# Nanobody design against Sphingomonas CcmA

The target is cell shape determination protein CcmA from Sphingomonas.

Target sequence: MENIAGIINESVVVDHDTDLGGIVNGNVTVNPGCLLRLGGIVGGDVILQPGARLHMTGILNGRVVHV

Starting nanobody, numbered sequentially along the chain: QVQLQESGGGLVAAGGSLRLSCAASGNTDSILAVGWYRQAPGKERELVASITSDGRIAYADSVKGRFTISRDNAKNTVYLAMASLKPEDTAVYYCAAWVLVDYDDDNNFKNNDLYWGQGTQVTVSS

The two are predicted to dock like this:
């Protein structure tokens, strides 16, 4: 489980299970089969690829997009 | 409804300090988090510091160690203390608040609106 605690001012790709306690000021794309635990803030959309999972307790300004 | 008013900007020499204030009014009990964004000429707006209602603080790497975000709940005010200022810190600084609208039990999701202040100019001269 990777941990992101700071602020990233660009879009990111999550390519393994990740705990996001910080902030992404951009989109977050979750690769197939990966879990995103979002306790922090995402300023854009969360994009879930096939088999990706989202556990949301934080703040999302955009939408959850399933592809 | 939440209104945000920034203050404390101005002209300062490189290496100097400023303290920005963000005073919140209206439905302030519904604020989930407050952040400081900045926008330099010709650049996109970037988030530099944030504080959640439960006290979690985050910084962008570009300001870490130089900027400090804090909150005075009695005054409904969030501060950004900026030290060791560089010309690259020149920007309009905006306070923003994530405000709860409702809770989506089906998706365990906090629906929110983002509210903005009008901005305060910080200019750091070399």

All structures and binding effects here are computed, not measured, and await experimental confirmation.

## The CDR2 backbone contact and the CDR3 rim

Step 1. Binder Tyr59 makes a backbone-to-backbone hydrogen bond with target Ile7, and binder Leu114 grazes target Asn61. Should p.Tyr59Asn with p.Leu114Ser be considered a downgrade from the starting design?

Prediction: Yes, a downgrade. No reliable binding pose emerges. Both new side chains are smaller and more polar, but their effects cannot be separated here.

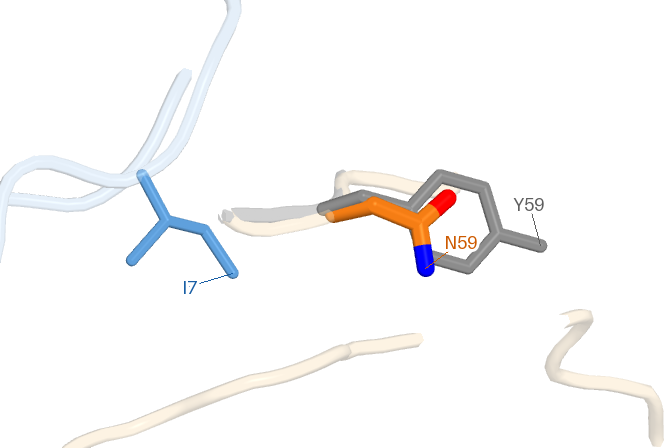
The p.Tyr59Asn replacement overlaid on the earlier pose, with the old side chain gray, the new one orange and target Ile7 blue. In every panel, a dashed line is a polar contact in that particular model; the discussion ignores those that don't recur across predictions.

Step 2. Binder Lys110 brushes target Thr57 and Gly58, as binder Leu114 does target Asn61. Does binding rise after p.Lys110Asp and p.Leu114Phe?

Prediction: No, it falls. The variant cannot be placed with confidence. Either the reversed charge or the bulkier ring could be responsible.

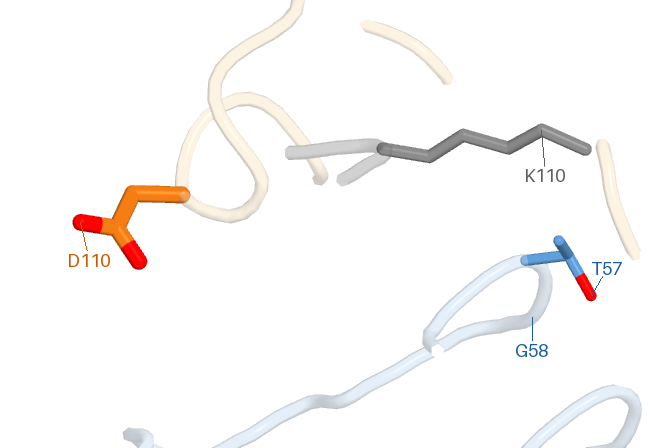
The p.Lys110Asp replacement overlaid on the earlier pose, near target Thr57 and Gly58.

## The hydrophobic patch

Step 3. Binder Trp98 rests on target Ile41 and Ile59 and hydrogen-bonds to target Asn61, which binder Leu114 skims. Is p.Trp98Phe with p.Leu114Glu at least as good as the start?

Prediction: No, it falls short. The pose is uncertain. Phenylalanine lacks tryptophan's hydrogen-bonding nitrogen and offers less surface, though the added negative charge may also matter.

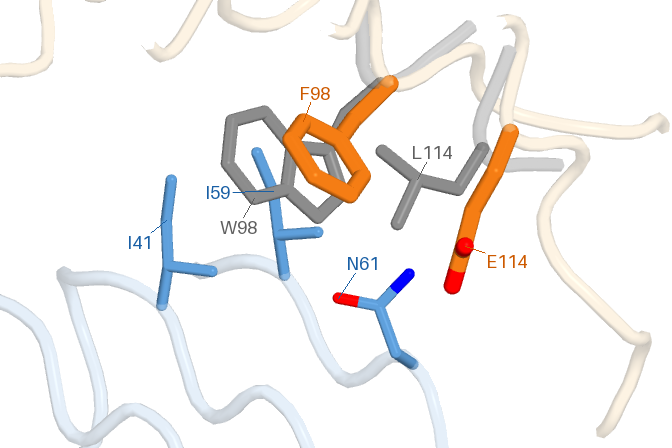
The p.Trp98Phe and p.Leu114Glu replacements overlaid on the earlier pose, with target Ile41, Ile59 and Asn61.

Step 4. Binder Ala33 just reaches target Ile41 and Ile59, while binder Phe109 lies against target Met56 and Leu60. What happens to binding with p.Ala33Ser and p.Phe109Tyr?

Prediction: Binding decreases. No dependable pose is found. Each replacement adds a hydroxyl near nonpolar side chains, where it might shed water without finding a partner.

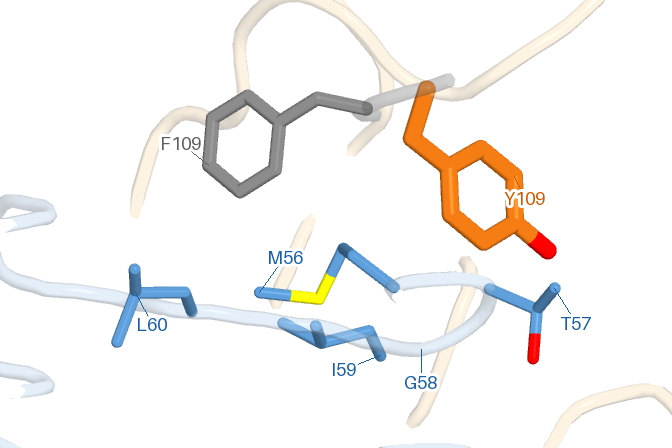
The p.Phe109Tyr replacement overlaid on the earlier pose, beside target Met56 through Leu60.

## CDR2 and the neighboring loops

Step 5. Binder Tyr59 holds target Ile7 through its backbone. Does p.Tyr59Asn alone bind better or worse than the start?

Prediction: Worse; binding drops. The pose is again unresolved, so this replacement is harmful even without p.Leu114Ser. Asparagine keeps the same backbone atoms but may support the local strand less well.

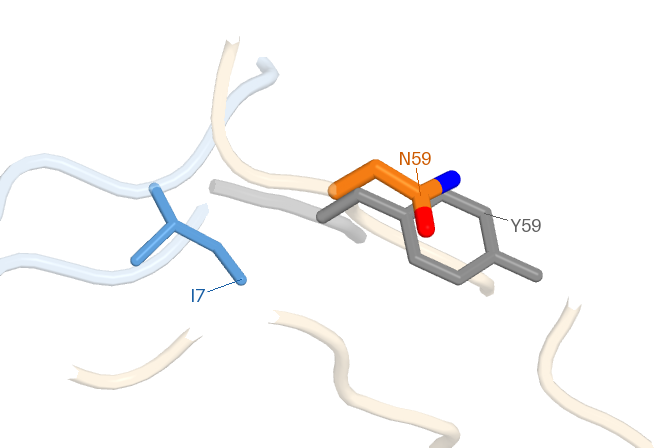
The p.Tyr59Asn replacement beside target Ile7.

Step 6. Binder Ala33 lightly contacts target Ile41 and Ile59, and binder Tyr59 bonds to target Ile7. Is p.Ala33Met with p.Tyr59Met expected to keep, gain or lose binding?

Prediction: Likely to lose binding. No clear pose forms. Methionine might crowd the target isoleucines at binder position 33, or substitute poorly for the ring at 59.

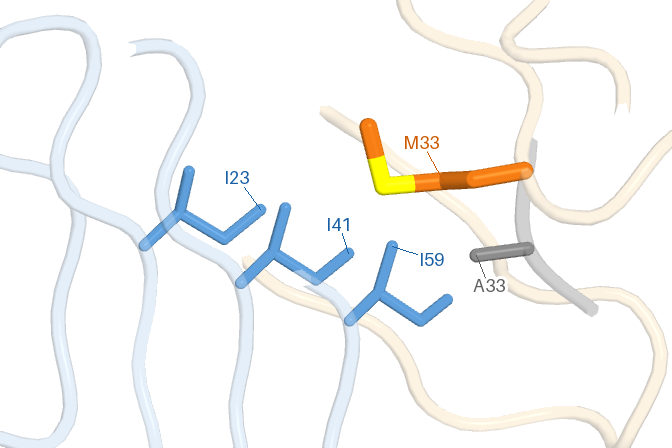
The p.Ala33Met replacement with target Ile23, Ile41 and Ile59.

## Around target Leu60

Step 7. Binder Arg56 and Asn112 hydrogen-bond to the target backbone at Gly39 and Leu60, respectively. Is p.Arg56Asn with p.Asn112Phe a downgrade from the start?

Prediction: Yes, a downgrade. The new contacts cannot be trusted. Asparagine may be too short to replace arginine, and phenylalanine's side chain cannot supply the bond to target Leu60.

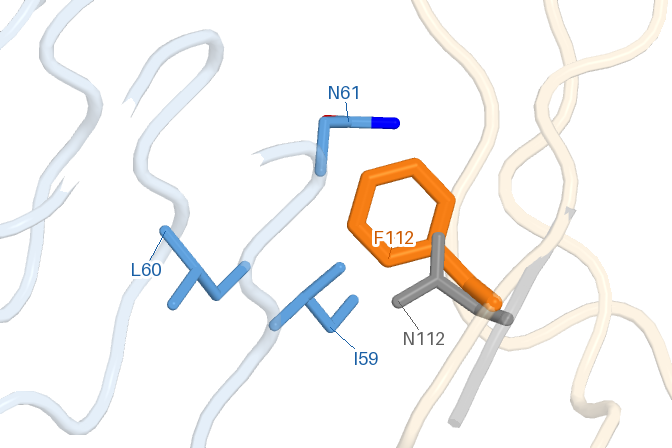
The p.Asn112Phe replacement overlaid on the earlier pose, with target Ile59, Leu60 and Asn61.

Step 8. Binder Asn112 bonds to the backbone of target Leu60, and binder Leu114 grazes target Asn61. Does binding rise after p.Asn112His and p.Leu114Glu?

Prediction: No, it falls. The variant has no settled pose. Histidine may fit poorly against the target backbone, although the glutamate could equally be at fault.

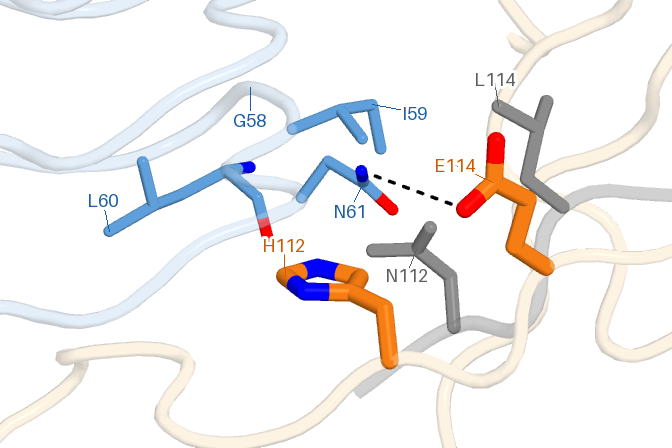
The p.Asn112His and p.Leu114Glu replacements beside target Gly58 through Asn61.

Step 9. Binder Tyr59 pairs with target Ile7, and binder Phe109 presses against target Met56 and Leu60. Does p.Tyr59Asp with p.Phe109Leu at least match the start, still the best design so far?

Prediction: No, it falls short. Its placement is doubtful. Aspartate may unsettle the strand, while leucine may cover less of the hydrophobic surface.

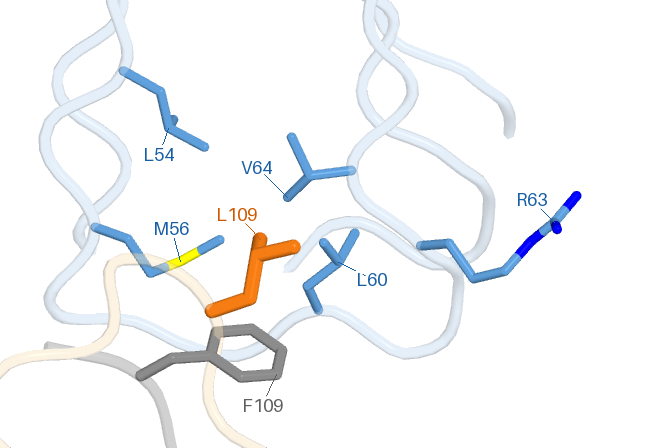
The p.Phe109Leu replacement overlaid on the earlier pose, with target Leu54, Met56, Leu60 and Val64.

Step 10. The side chain of binder Asn112 hydrogen-bonds to the backbone of target Leu60. What happens to binding with p.Asn112Ser?

Prediction: Binding increases. Serine keeps that bond, and its own backbone now bonds to target Leu60 and Asn61. Binder Lys110 also gains a backbone pairing with target Leu60. The shorter polar side chain probably lets the chains draw closer. This replacement is carried forward.

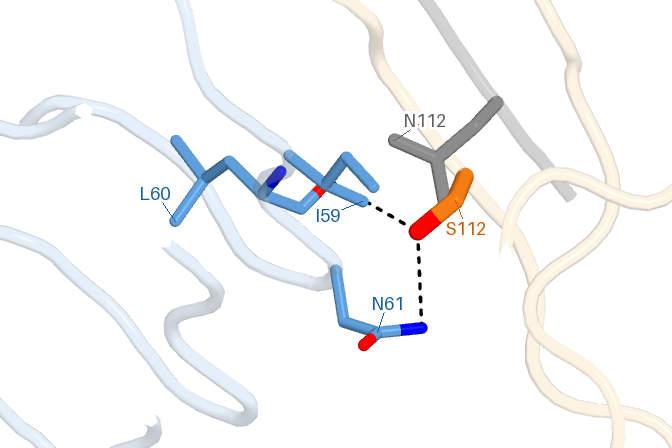
The p.Asn112Ser replacement with target Ile59, Leu60 and Asn61.

## The flanks of the interface

Step 11. Binder Ala58 sits against target Ile7, and binder Leu114 skims target Asn61. Does p.Ala58Val with p.Leu114Trp bind better or worse than the best design so far?

Prediction: Far worse; binding drops sharply. No credible pose remains. Both side chains grow, which suggests crowding at one or both sites.

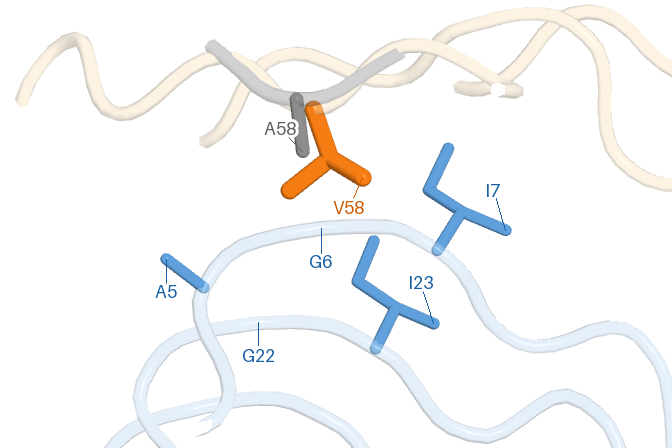
The p.Ala58Val replacement overlaid on the earlier pose, near target Gly6, Ile7 and Ile23.

Step 12. Binder Asp102, in CDR3, has no persistent contact with the target. Is p.Asp102Glu expected to keep, gain or lose binding?

Prediction: Likely to keep it. Glutamate preserves the charge and likewise finds no steady partner, which may be why little changes. The replacement is not adopted at this step.

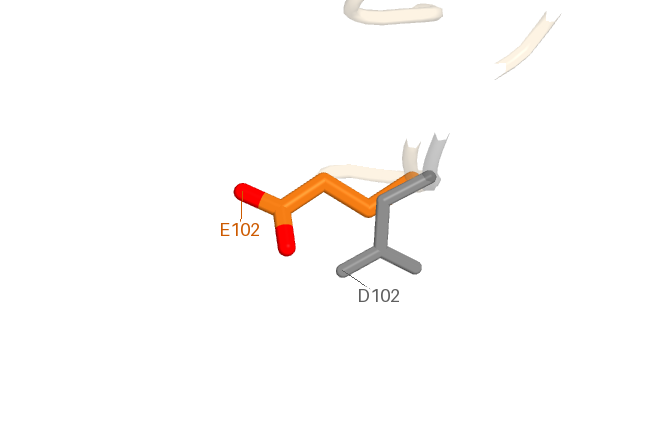
The p.Asp102Glu replacement, with no target residue close enough to draw.

## The target loops at Gly39 and Leu60

Step 13. Binder Ser112 bonds to target Leu60 through both side chain and backbone, and to target Asn61 through its backbone. Is p.Ser112Ile a downgrade from the best design so far?

Prediction: Yes, a downgrade. The pose becomes unreliable. Isoleucine removes the hydroxyl and adds branched bulk, probably holding the backbones apart. Serine stays.

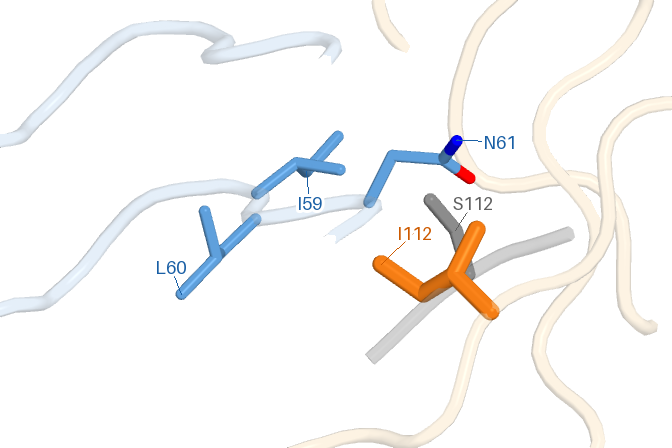
The p.Ser112Ile replacement with target Ile59, Leu60 and Asn61.

Step 14. Neither binder Thr52, in CDR2, nor binder Tyr103, in CDR3, touches the target consistently. Does binding rise after p.Thr52Arg and p.Tyr103Arg?

Prediction: Yes, it rises. Binder Arg52 hydrogen-bonds to the backbone of target Gly39 and leans on target Ile41, while binder Arg103 makes no lasting contact. Arginine's long stem and polar tip plausibly help at position 52, but neither replacement is tested alone. Both are carried forward.

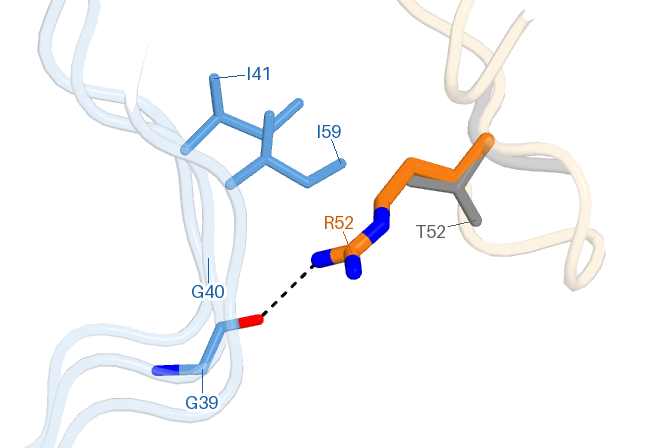
The p.Thr52Arg replacement with target Gly39, Gly40, Ile41 and Ile59.

Step 15. Binder Tyr59 now only brushes target Gly6 and Ile7, while binder Ser112 bonds to target Leu60 and Asn61. Is p.Tyr59Phe with p.Ser112Gly at least as good as the best design so far?

Prediction: No, it falls far short. Binder Phe59 pairs with the backbone of target Ile7, but binder Gly112 keeps only its backbone bond to target Asn61. Binder Arg56 and Lys110 also lose bonds to target Gly21 and Gly58, respectively. Glycine may leave CDR3 too flexible, though phenylalanine could contribute to the drop.

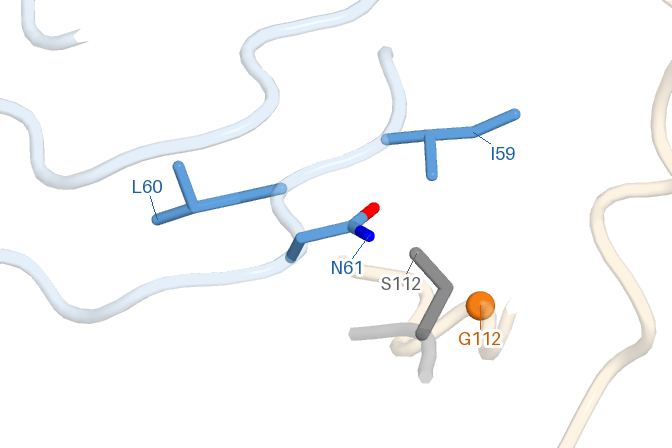
The p.Ser112Gly replacement with target Ile59, Leu60 and Asn61.

## The outer stretch of CDR3

Step 16. Binder Val101 and Asp102 lack steady target contacts. What happens to binding with p.Val101Ile and p.Asp102Glu?

Prediction: Binding increases, and both replacements are kept. Neither new residue steadily engages the target, so direct contacts do not explain the gain. Binder Phe109 trades target Leu60 for Val64, and binder Lys110 gains packing and a hydrogen bond at target Asn61. Binder Arg56 and Trp98 lose bonds to target Gly21 and Asn61, respectively. Since p.Asp102Glu alone is neutral in an earlier design, isoleucine or the combination may reshape the loop.

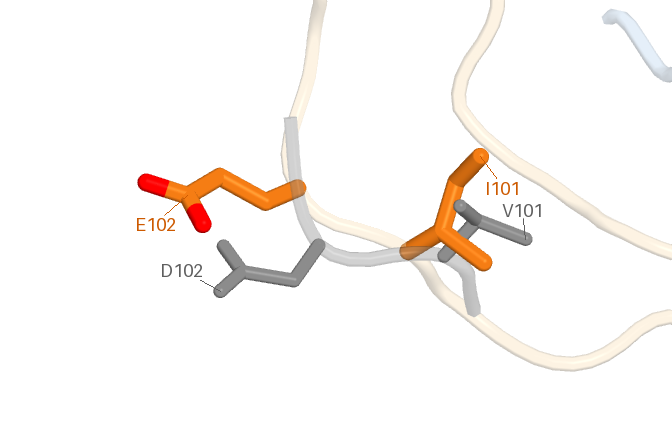
The p.Val101Ile and p.Asp102Glu replacements, with no target residue close enough to draw.

## The whole interface

The best design overall carries p.Thr52Arg, p.Val101Ile, p.Asp102Glu, p.Tyr103Arg and p.Asn112Ser. It is predicted to bind far better than the start, with moderate confidence in the modelled interface.

Final nanobody: QVQLQESGGGLVAAGGSLRLSCAASGNTDSILAVGWYRQAPGKERELVASIRSDGRIAYADSVKGRFTISRDNAKNTVYLAMASLKPEDTAVYYCAAWVLIERDDDNNFKNSDLYWGQGTQVTVSS

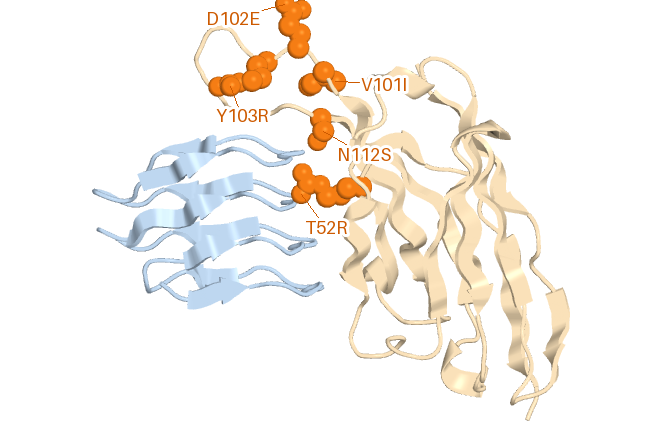
The final complex, with the target pale blue, the binder pale orange and side chains that differ from the start as orange spheres.

What does this target want from a binder?

The predictions favor nonpolar side chains over its hydrophobic surface. Binder Leu47 and the small Ala58 cover target Ile7, binder Leu32 and Trp98 meet target Ile59, and binder Phe109 lies on target Leu54, Met56 and Val64.

They also favor hydrogen bonds to the target's loop backbone. Binder Lys110, Asn111 and Ser112 follow target Gly58 through Asn61, and a small polar side chain at binder position 112 has the clearest support. A long arginine at binder position 52 reaches target Gly39 and Ile41, while binder Asp104 forms a salt bridge with target Arg63.

On the binder, the predictions disfavor isoleucine at 112 and asparagine at 59. More tentatively, because these replacements come paired with others, they discourage glycine or rings at 112, extra bulk at 33 or 58, and replacing Trp98, Phe109 or Leu114.